Nanobody designs against a Vagococcus DUF2187 domain-containing protein

Target sequence: MLMMSNIEIGQVVEFKSDMLSCPAMGIVEKLYDNSCIVSVKEFHPEDDNKIHELISRIVVRYRDIQVQSSEVAVVA

Starting nanobody, numbered sequentially along the chain: EVQLQASGGGLVQAGGSLRLSCAASRSISSLVGMGWYRQAPGKQRELVASIFLSGTLLYPDSVKGRFAISRDNAENTVYLQMNSLKPEDTAVYYCNTFDRRGNRFWGQGTQVTVSS

Computed backbone of the complex, before any changes:
């Protein structure tokens, strides 16, 4: 279930993808209507070859984003 | 900029345990991901553990069930509990983190040596 916060460029997200075996973490780089491009920053070694093939950039549907950063860390 | 200080390494017999600590500078509230990597002589640096924003924990099969990563935001510190240690776990262990822009920062390594 997507959180009520909107996804924004530069936001850190945890996500899943049909192209990967395990969840990954990255930075939203570009937004489309139903998906975004994520620059992958951390991933399971099992996905290493796929991540290199994709040059660390992957299309992620918004429904597959599990966690996004919050404003709480900035306020503190 | 983030500074990371790793500690807790040492010499331990196979089957033993160690707890590594990684203290971050005062700006941990600006950090969005934490992890541990290791590098043995003649090998490439490899992921040992990650903790994602949700608290989801990521472990490669080689350490799954033996190692546990945890985070204490109030103390700006990340821990790696290593149990059932094997000689194959001998390496320099490095903690790392990401800032809000996705830049990765590395700590200095701490040596872990597991004797048989």
């Amino acid at each position: 279930m997507l959180m009520m916060s909107n996804i924004e460029i530069g936001q850190v997200v945890e996500f899943k993808s049909d192209m990967l075996s395990c969840p990954a973490m990255g930075i939203v780089e570009k937004l489309y209507d139903n998906s975004c491009i994520v620059s992958v920053k951390e991933f399971h070694p099992e996905d290493d070859n796929k991540i290199h093939e994709l040059i660390s950039r992957i299309v992620v549907r918004y429904r597959d984003i599990q966690v996004q950063s919050s404003e709480v860390a900035v306020v503190a | 900029e983030v500074q990371l200080q790793a500690s807790g390494g040492g010499l331990v017999q196979a089957g033993g345990s160690l707890r590594l600590s990684c203290a971050a500078s005062r700006s941990i509230s600006s950090l969005v991901g934490m992890g541990w990597y290791r590098q043995a002589p003649g090998k490439q640096r490899e992921l040992v553990a990650s903790i994602f924003l949700s608290g989801t924990l990521l472990y490669p099969d080689s350490v799954k069930g033996r190692f546990a990563i945890s985070r204490d935001n109030a103390e700006n510190t990340v821990y790696l509990q290593m149990n059932s240690l094997k000689p194959e776990d001998t390496a320099v262990y490095y903690c790392n983190t990401f800032d809000r822009r996705g830049n990765r920062f590395w700590g200095q390594g701490t040596q872990v040596t597991v004797s048989s």

Nothing here is measured in a lab: the structures are predicted, and each effect is judged by a computed interface score.

1. Problem: The starting binder is the first reference. Its L53 in CDR2 rests on target V67, and its R100 in CDR3 on target A73 and V74. What follows from swapping L to A at position 53 and R to A at position 100? Solution: The design is superior by the score and becomes the reference. A53 makes no lasting contact, while A100 lies against target E71 and forms a backbone hydrogen bond to target S69. CDR3 may be settling differently, though neither swap can be credited alone.

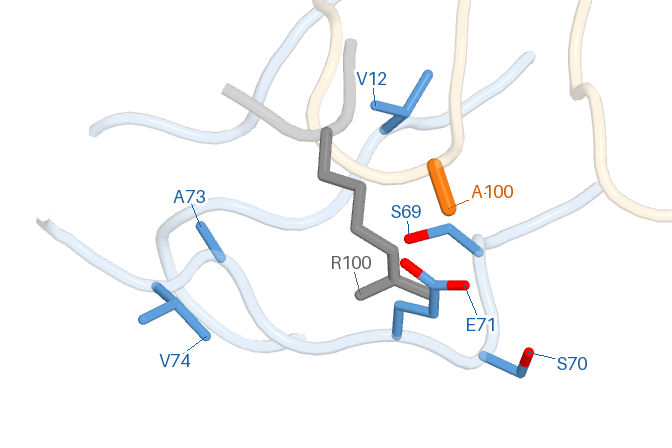
R to A at position 100 near target S69, E71, A73 and V74, with the old side chain gray, the new one orange and target residues blue. Here and below, any dashes link polar atoms that lie close in one sampled model; the text follows the consensus of the predictions, so the two can differ.

2. Problem: F52 in CDR2 lies against target E14, A24, M25 and E42. How does F to K at position 52 fare? Solution: By the score it is far inferior, and no reliable bound arrangement is predicted. Although two glutamates are nearby, a flexible, charged chain probably cannot replace the ring's broad nonpolar surface.

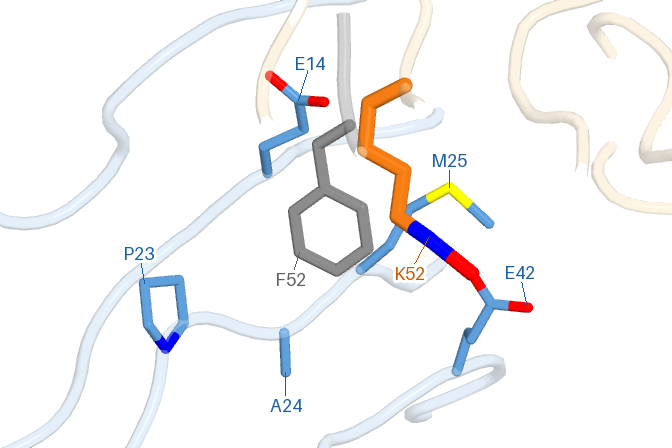
F to K at position 52, with target E14, P23, A24, M25 and E42.

3. Problem: F52 covers the patch around target M25. In CDR3, D99 grazes target V12, and R104 bonds to the backbone of target K41 and forms a salt bridge with target E42. What happens with F to I at position 52, D to G at position 99 and R to F at position 104? Solution: This design is far inferior by the score, and its placement on the target is uncertain. Losing the ring at 52 is a plausible cause, as in design 2, but the other swaps may contribute.

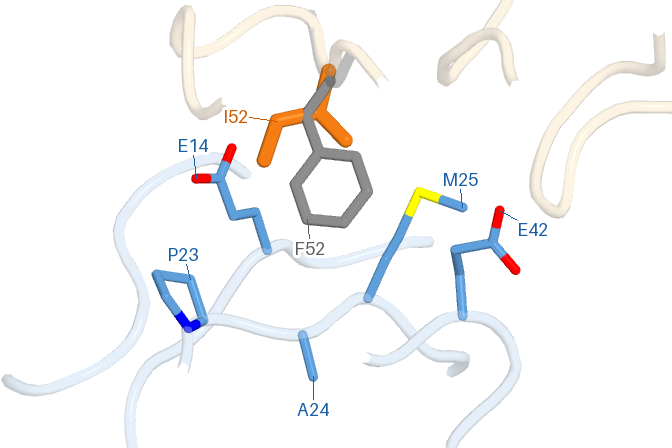
F to I at position 52, overlaid on the reference pose, with target E14, P23, A24, M25 and E42.

4. Problem: V32 in CDR1 touches target V12. What does V to M at position 32 do? Solution: The score rates it superior, making it the new reference. M32 keeps target V12 and also reaches target S69, so its greater length probably fills spare room. Binder R101 gains packing and a salt bridge with target E71, while binder Y37 stops packing against target E42.

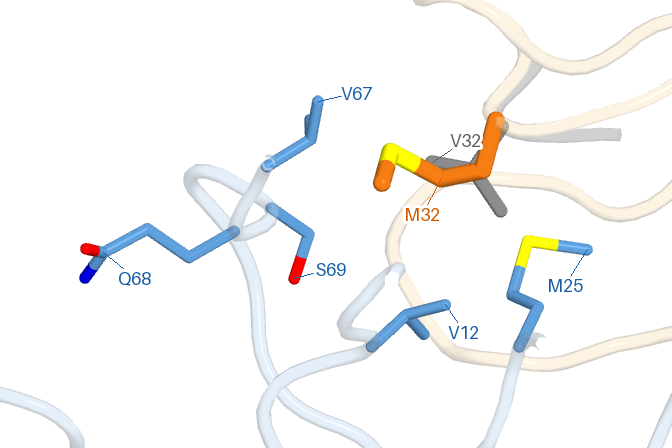
V to M at position 32, with target V12, M25, V67 and S69.

5. Problem: F98 in CDR3 rests on target M25 and K41, while A100 contacts target S69 and E71. What comes of F to L at position 98 with A to R at position 100? Solution: The design is level by the score, so the reference stays. L98 touches only target M25. R100 keeps the backbone bond and packing and adds a salt bridge to target E71. The swaps may offset each other, or both may matter little.

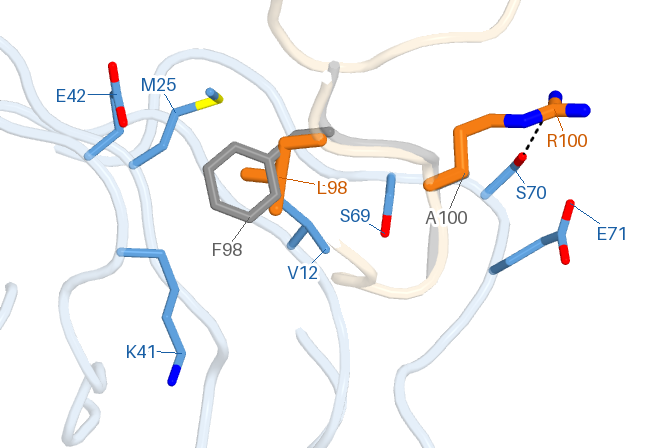
F to L at position 98 and A to R at position 100, with target M25, K41, S69 and E71.

6. Problem: L58 in CDR2 leans on target F43 and H44, and F98 on target M25 and K41. How do L to M at position 58 and F to Y at position 98 compare? Solution: The pair is inferior by the score. Both keep their packing, and Y98 adds a hydrogen bond to the backbone of target K41. However, binder R104 loses its bond to that backbone, and binder P60 leaves target P45. The hydroxyl may merely displace an existing partner.

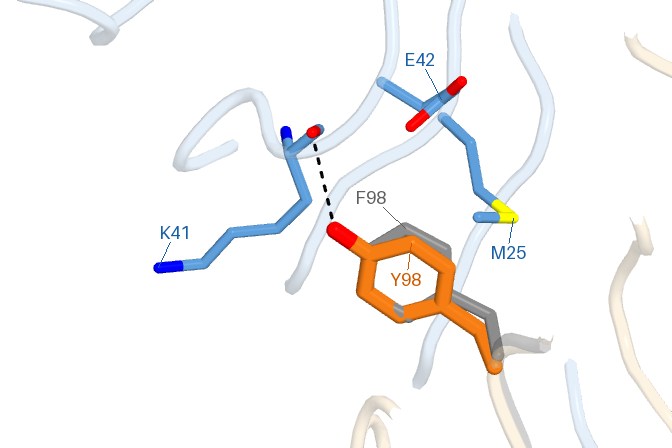
F to Y at position 98, with target M25, K41 and E42.

7. Problem: G33 in CDR1 skims target M25, F98 rests on target M25 and K41, and R104 bonds to target K41 and E42. What results from G to S at position 33, F to L at position 98 and R to T at position 104? Solution: Superior by the score, this design becomes the reference. S33 hydrogen-bonds to target E42 as binder Y37 stops doing so, L98 touches target V12, M25 and K41, and T104 only brushes K41. Binder D61 also no longer sits near the like-charged target E46. No swap is isolated, but the salt bridge from 104 appears dispensable here.

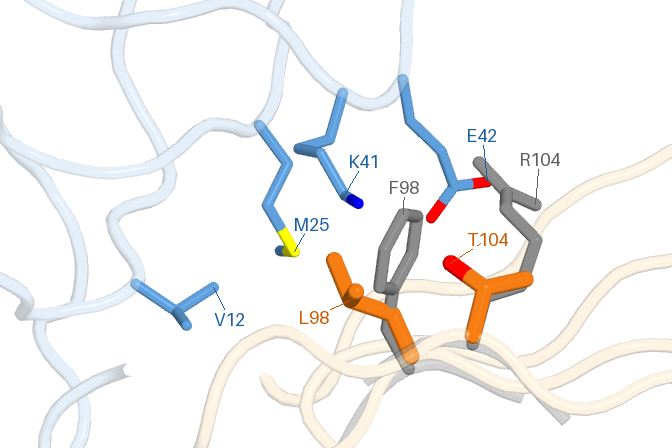
F to L at position 98 and R to T at position 104, with target V12, M25, K41 and E42.

8. Problem: S33 hydrogen-bonds to target E42, and G102 in CDR3 makes a backbone hydrogen bond to target K41. What is the effect of S to D at position 33 and G to A at position 102? Solution: The result is inferior by the score. D33 touches target M25 but puts negative charge beside target E42, which loses binder S50 as a partner and regains Y37. A102 trades the backbone bond for packing on target I27 and A73, and binder L98 leaves target K41. Charge repulsion and a shifted loop are both plausible costs.

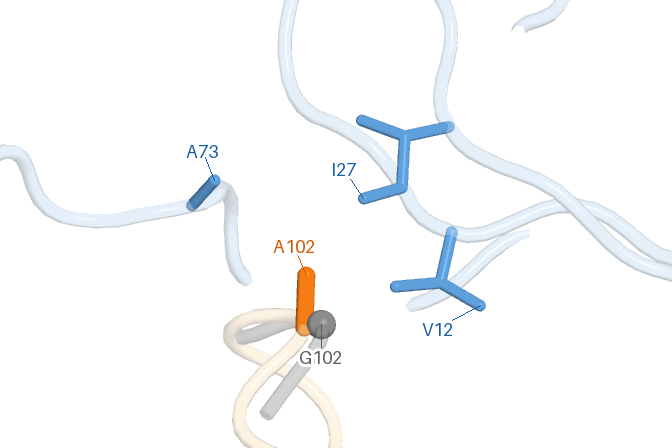
G to A at position 102, with target V12, I27 and A73.

9. Problem: R101 in CDR3 forms a salt bridge with target E71, and G102 bonds to target K41. How does the binder respond to R to D at position 101 and G to W at position 102? Solution: The score marks it far inferior, and the prediction finds no dependable pose. Aspartate would likely repel target E71, and tryptophan may crowd the loop.

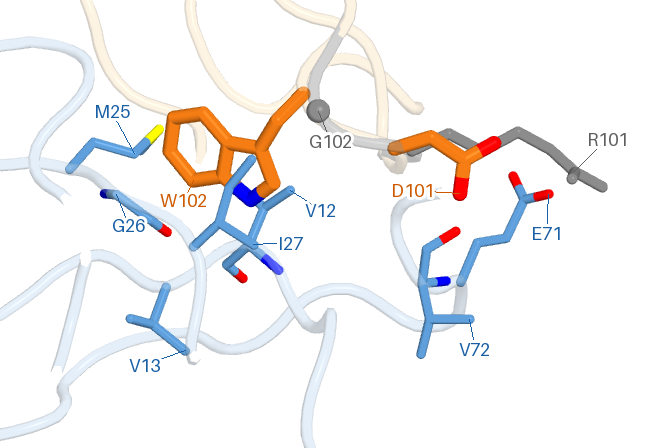
R to D at position 101 and G to W at position 102, overlaid on the reference pose, with target V12, M25, I27 and E71.

10. Problem: L98 sits against target V12, M25 and K41. Where does L to R at position 98 lead? Solution: It proves inferior by the score. R98 gains a salt bridge with target E42 and keeps K41, but gives up V12 and M25. Binder S33 now touches target M25, and binder S50 loses its bond to target E42. The charge pair apparently fails to repay the lost nonpolar packing and hydrogen bond.

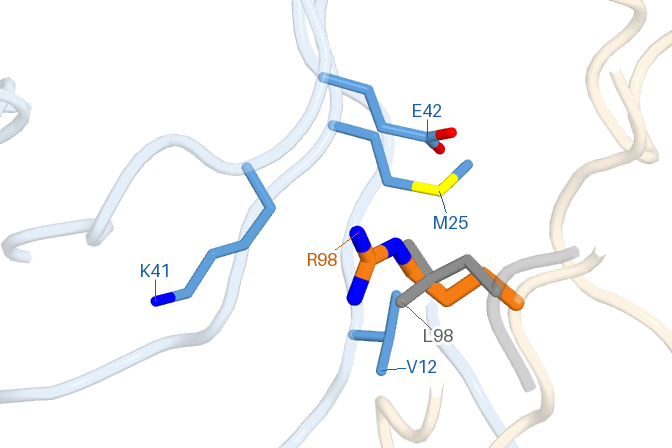
L to R at position 98, with target V12, M25, K41 and E42.

11. Problem: In CDR2, S50 hydrogen-bonds to target E42 and L58 touches target H44. What do S to E at position 50 and L to T at position 58 bring? Solution: Together they are far inferior by the score. T58 still touches target H44, but E50 presses a negative charge against target E42, which loses binder S33 as a partner and regains Y37. Repulsion is the likely cause, echoing design 8.

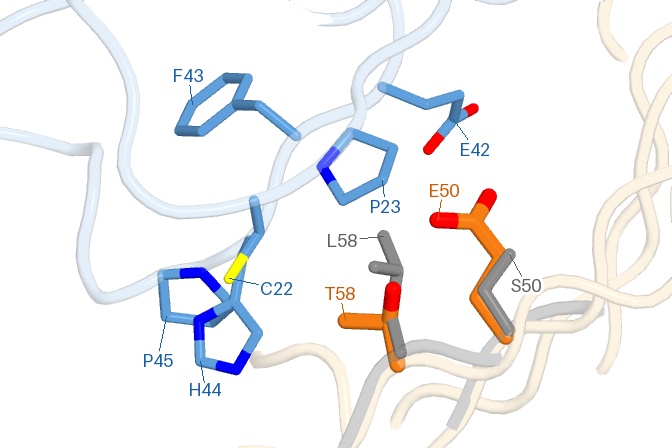
S to E at position 50 and L to T at position 58, with target E42, F43, H44 and P45.

12. Problem: L57 in CDR2 has no lasting contact with the target. What about L to T at position 57? Solution: The score is essentially unchanged, and the reference stands. T57 also stays clear of the target, which probably explains the tolerance.

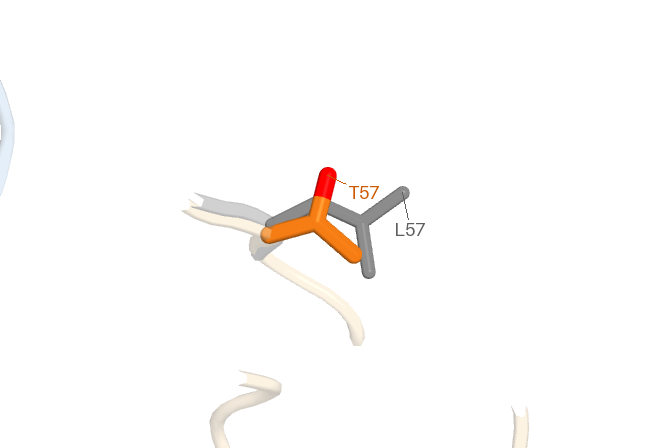
L to T at position 57, with no target residue near enough to draw.

13. Problem: T104 only brushes target K41. How does T to S at position 104 compare? Solution: The two are about even by the score, so threonine stays. S104 has no persistent contact, suggesting that the faint touch contributes little.

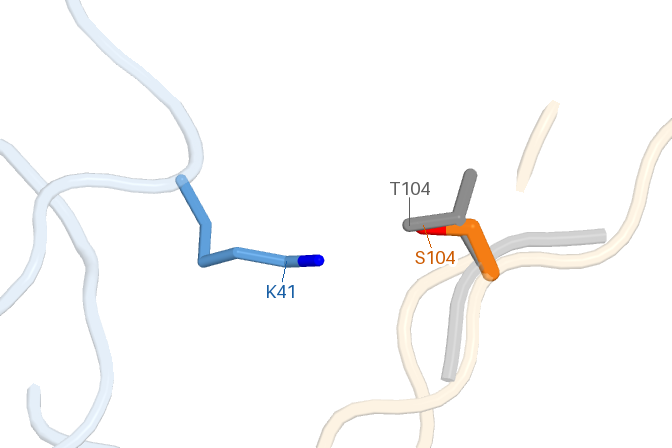
T to S at position 104, with target K41.

14. Problem: L98 contacts target V12, M25 and K41, which G102 also bonds to and T104 grazes. What follows from L to F at position 98, G to R at position 102 and T to V at position 104? Solution: By the score, the design is far inferior. F98 adds target I27, R102 trades the K41 bond for packing on target V12 and I27, and V104 makes no steady contact. Binder A100 loses target S69 and E71, so the added bulk may be displacing CDR3.

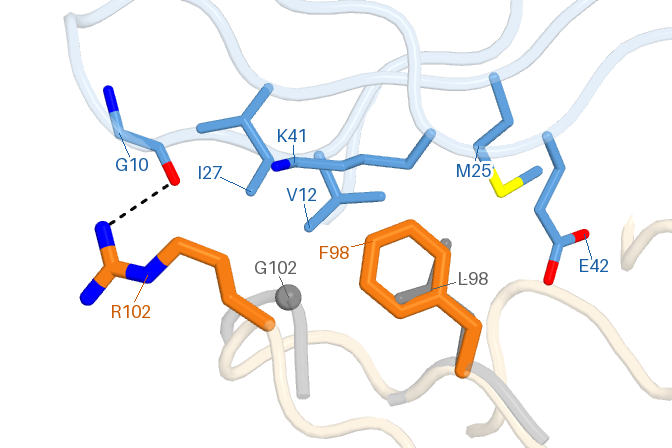
L to F at position 98 and G to R at position 102, with target V12, M25, I27 and K41.

15. Problem: L98 rests on target V12, M25 and K41, and R101 pairs with target E71. What happens with L to F at position 98 and R to Y at position 101? Solution: The score places this design as inferior. F98 again adds target I27, and Y101 keeps packing on target E71 but replaces the salt bridge with a hydrogen bond. Binder S33 gains target M25, while the bonds from binder S50 to target E42 and binder A100 to target S69 disappear. These polar losses may outweigh the extra packing.

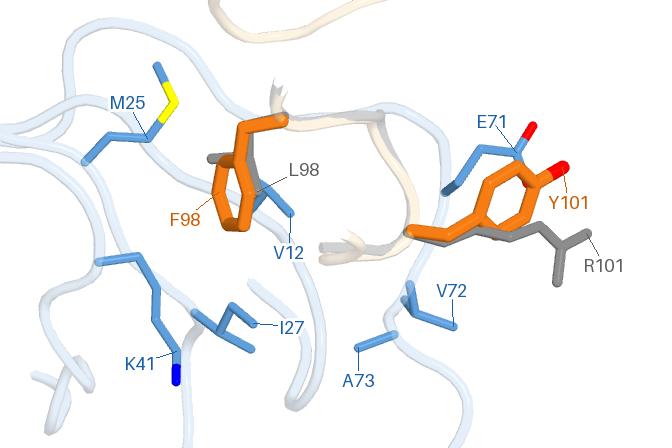
L to F at position 98 and R to Y at position 101, with target V12, M25, I27, K41 and E71.

16. Problem: T56 in CDR2 hydrogen-bonds to target E14 and touches target P23, while L98 contacts target V12, M25 and K41. How do T to R at position 56 and L to W at position 98 fare? Solution: They are far inferior by the score. R56 keeps target P23 and forms a salt bridge with E14, but W98 loses target V12, and binder M32 loses target M25. Tryptophan may be too large here, though R56 could share the cost.

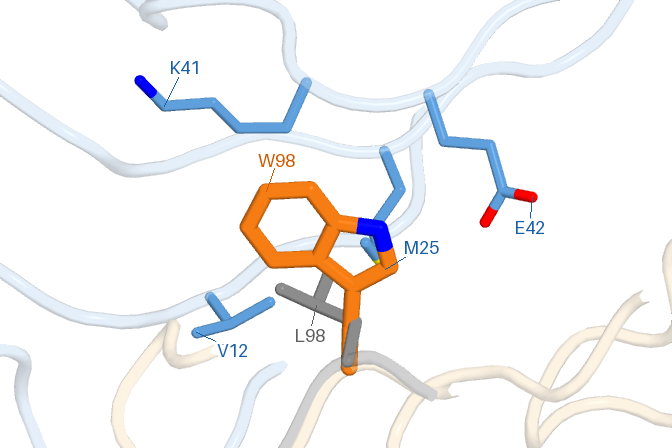
L to W at position 98, with target V12, M25, K41 and E42.

The best overall is design 7, which carries M32, S33, A53, L98, A100 and T104. It is far superior to the start by the score, with a confidently predicted interface.

Final sequence: EVQLQASGGGLVQAGGSLRLSCAASRSISSLMSMGWYRQAPGKQRELVASIFASGTLLYPDSVKGRFAISRDNAENTVYLQMNSLKPEDTAVYYCNTLDARGNTFWGQGTQVTVSS

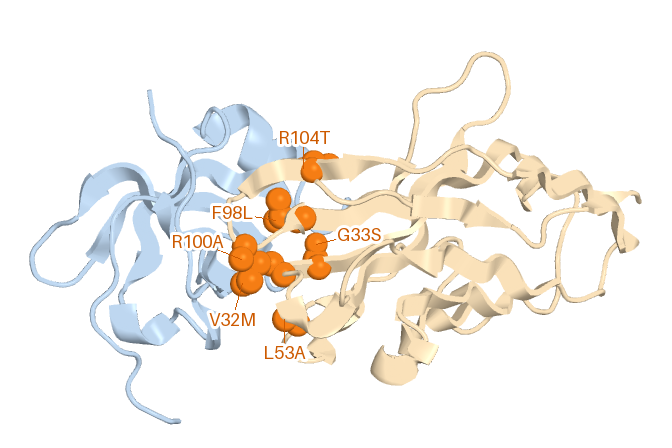
The final complex, with the target pale blue, the binder pale orange and side chains that differ from the start as orange spheres.

The predictions favor nonpolar cover around target M25: an aromatic ring at binder 52, methionine at 32 and a moderately sized hydrophobic residue such as leucine at 98, the last two also reaching target V12. They favor small, neutral hydrogen-bond donors facing the target's glutamates, with binder S33 and S50 at E42 and binder S54 and T56 at E14. In CDR3, they favor arginine at 101 opposite target E71 and glycine at 102, with backbone bonds from 100 and 102 to target S69 and K41. Binder L47, L58, Y59 and P60 complete the modelled interface at target H44 and P45, while positions 57 and 104 tolerate the swaps tried alone.

The predictions disfavor acidic side chains near target E42 or E71, removal of the ring at 52, charge or great bulk at 98, and any tested side chain at 102, although most of this evidence comes from combined swaps. An added salt bridge is no guarantee of stronger predicted binding, especially when it costs existing packing or hydrogen bonds.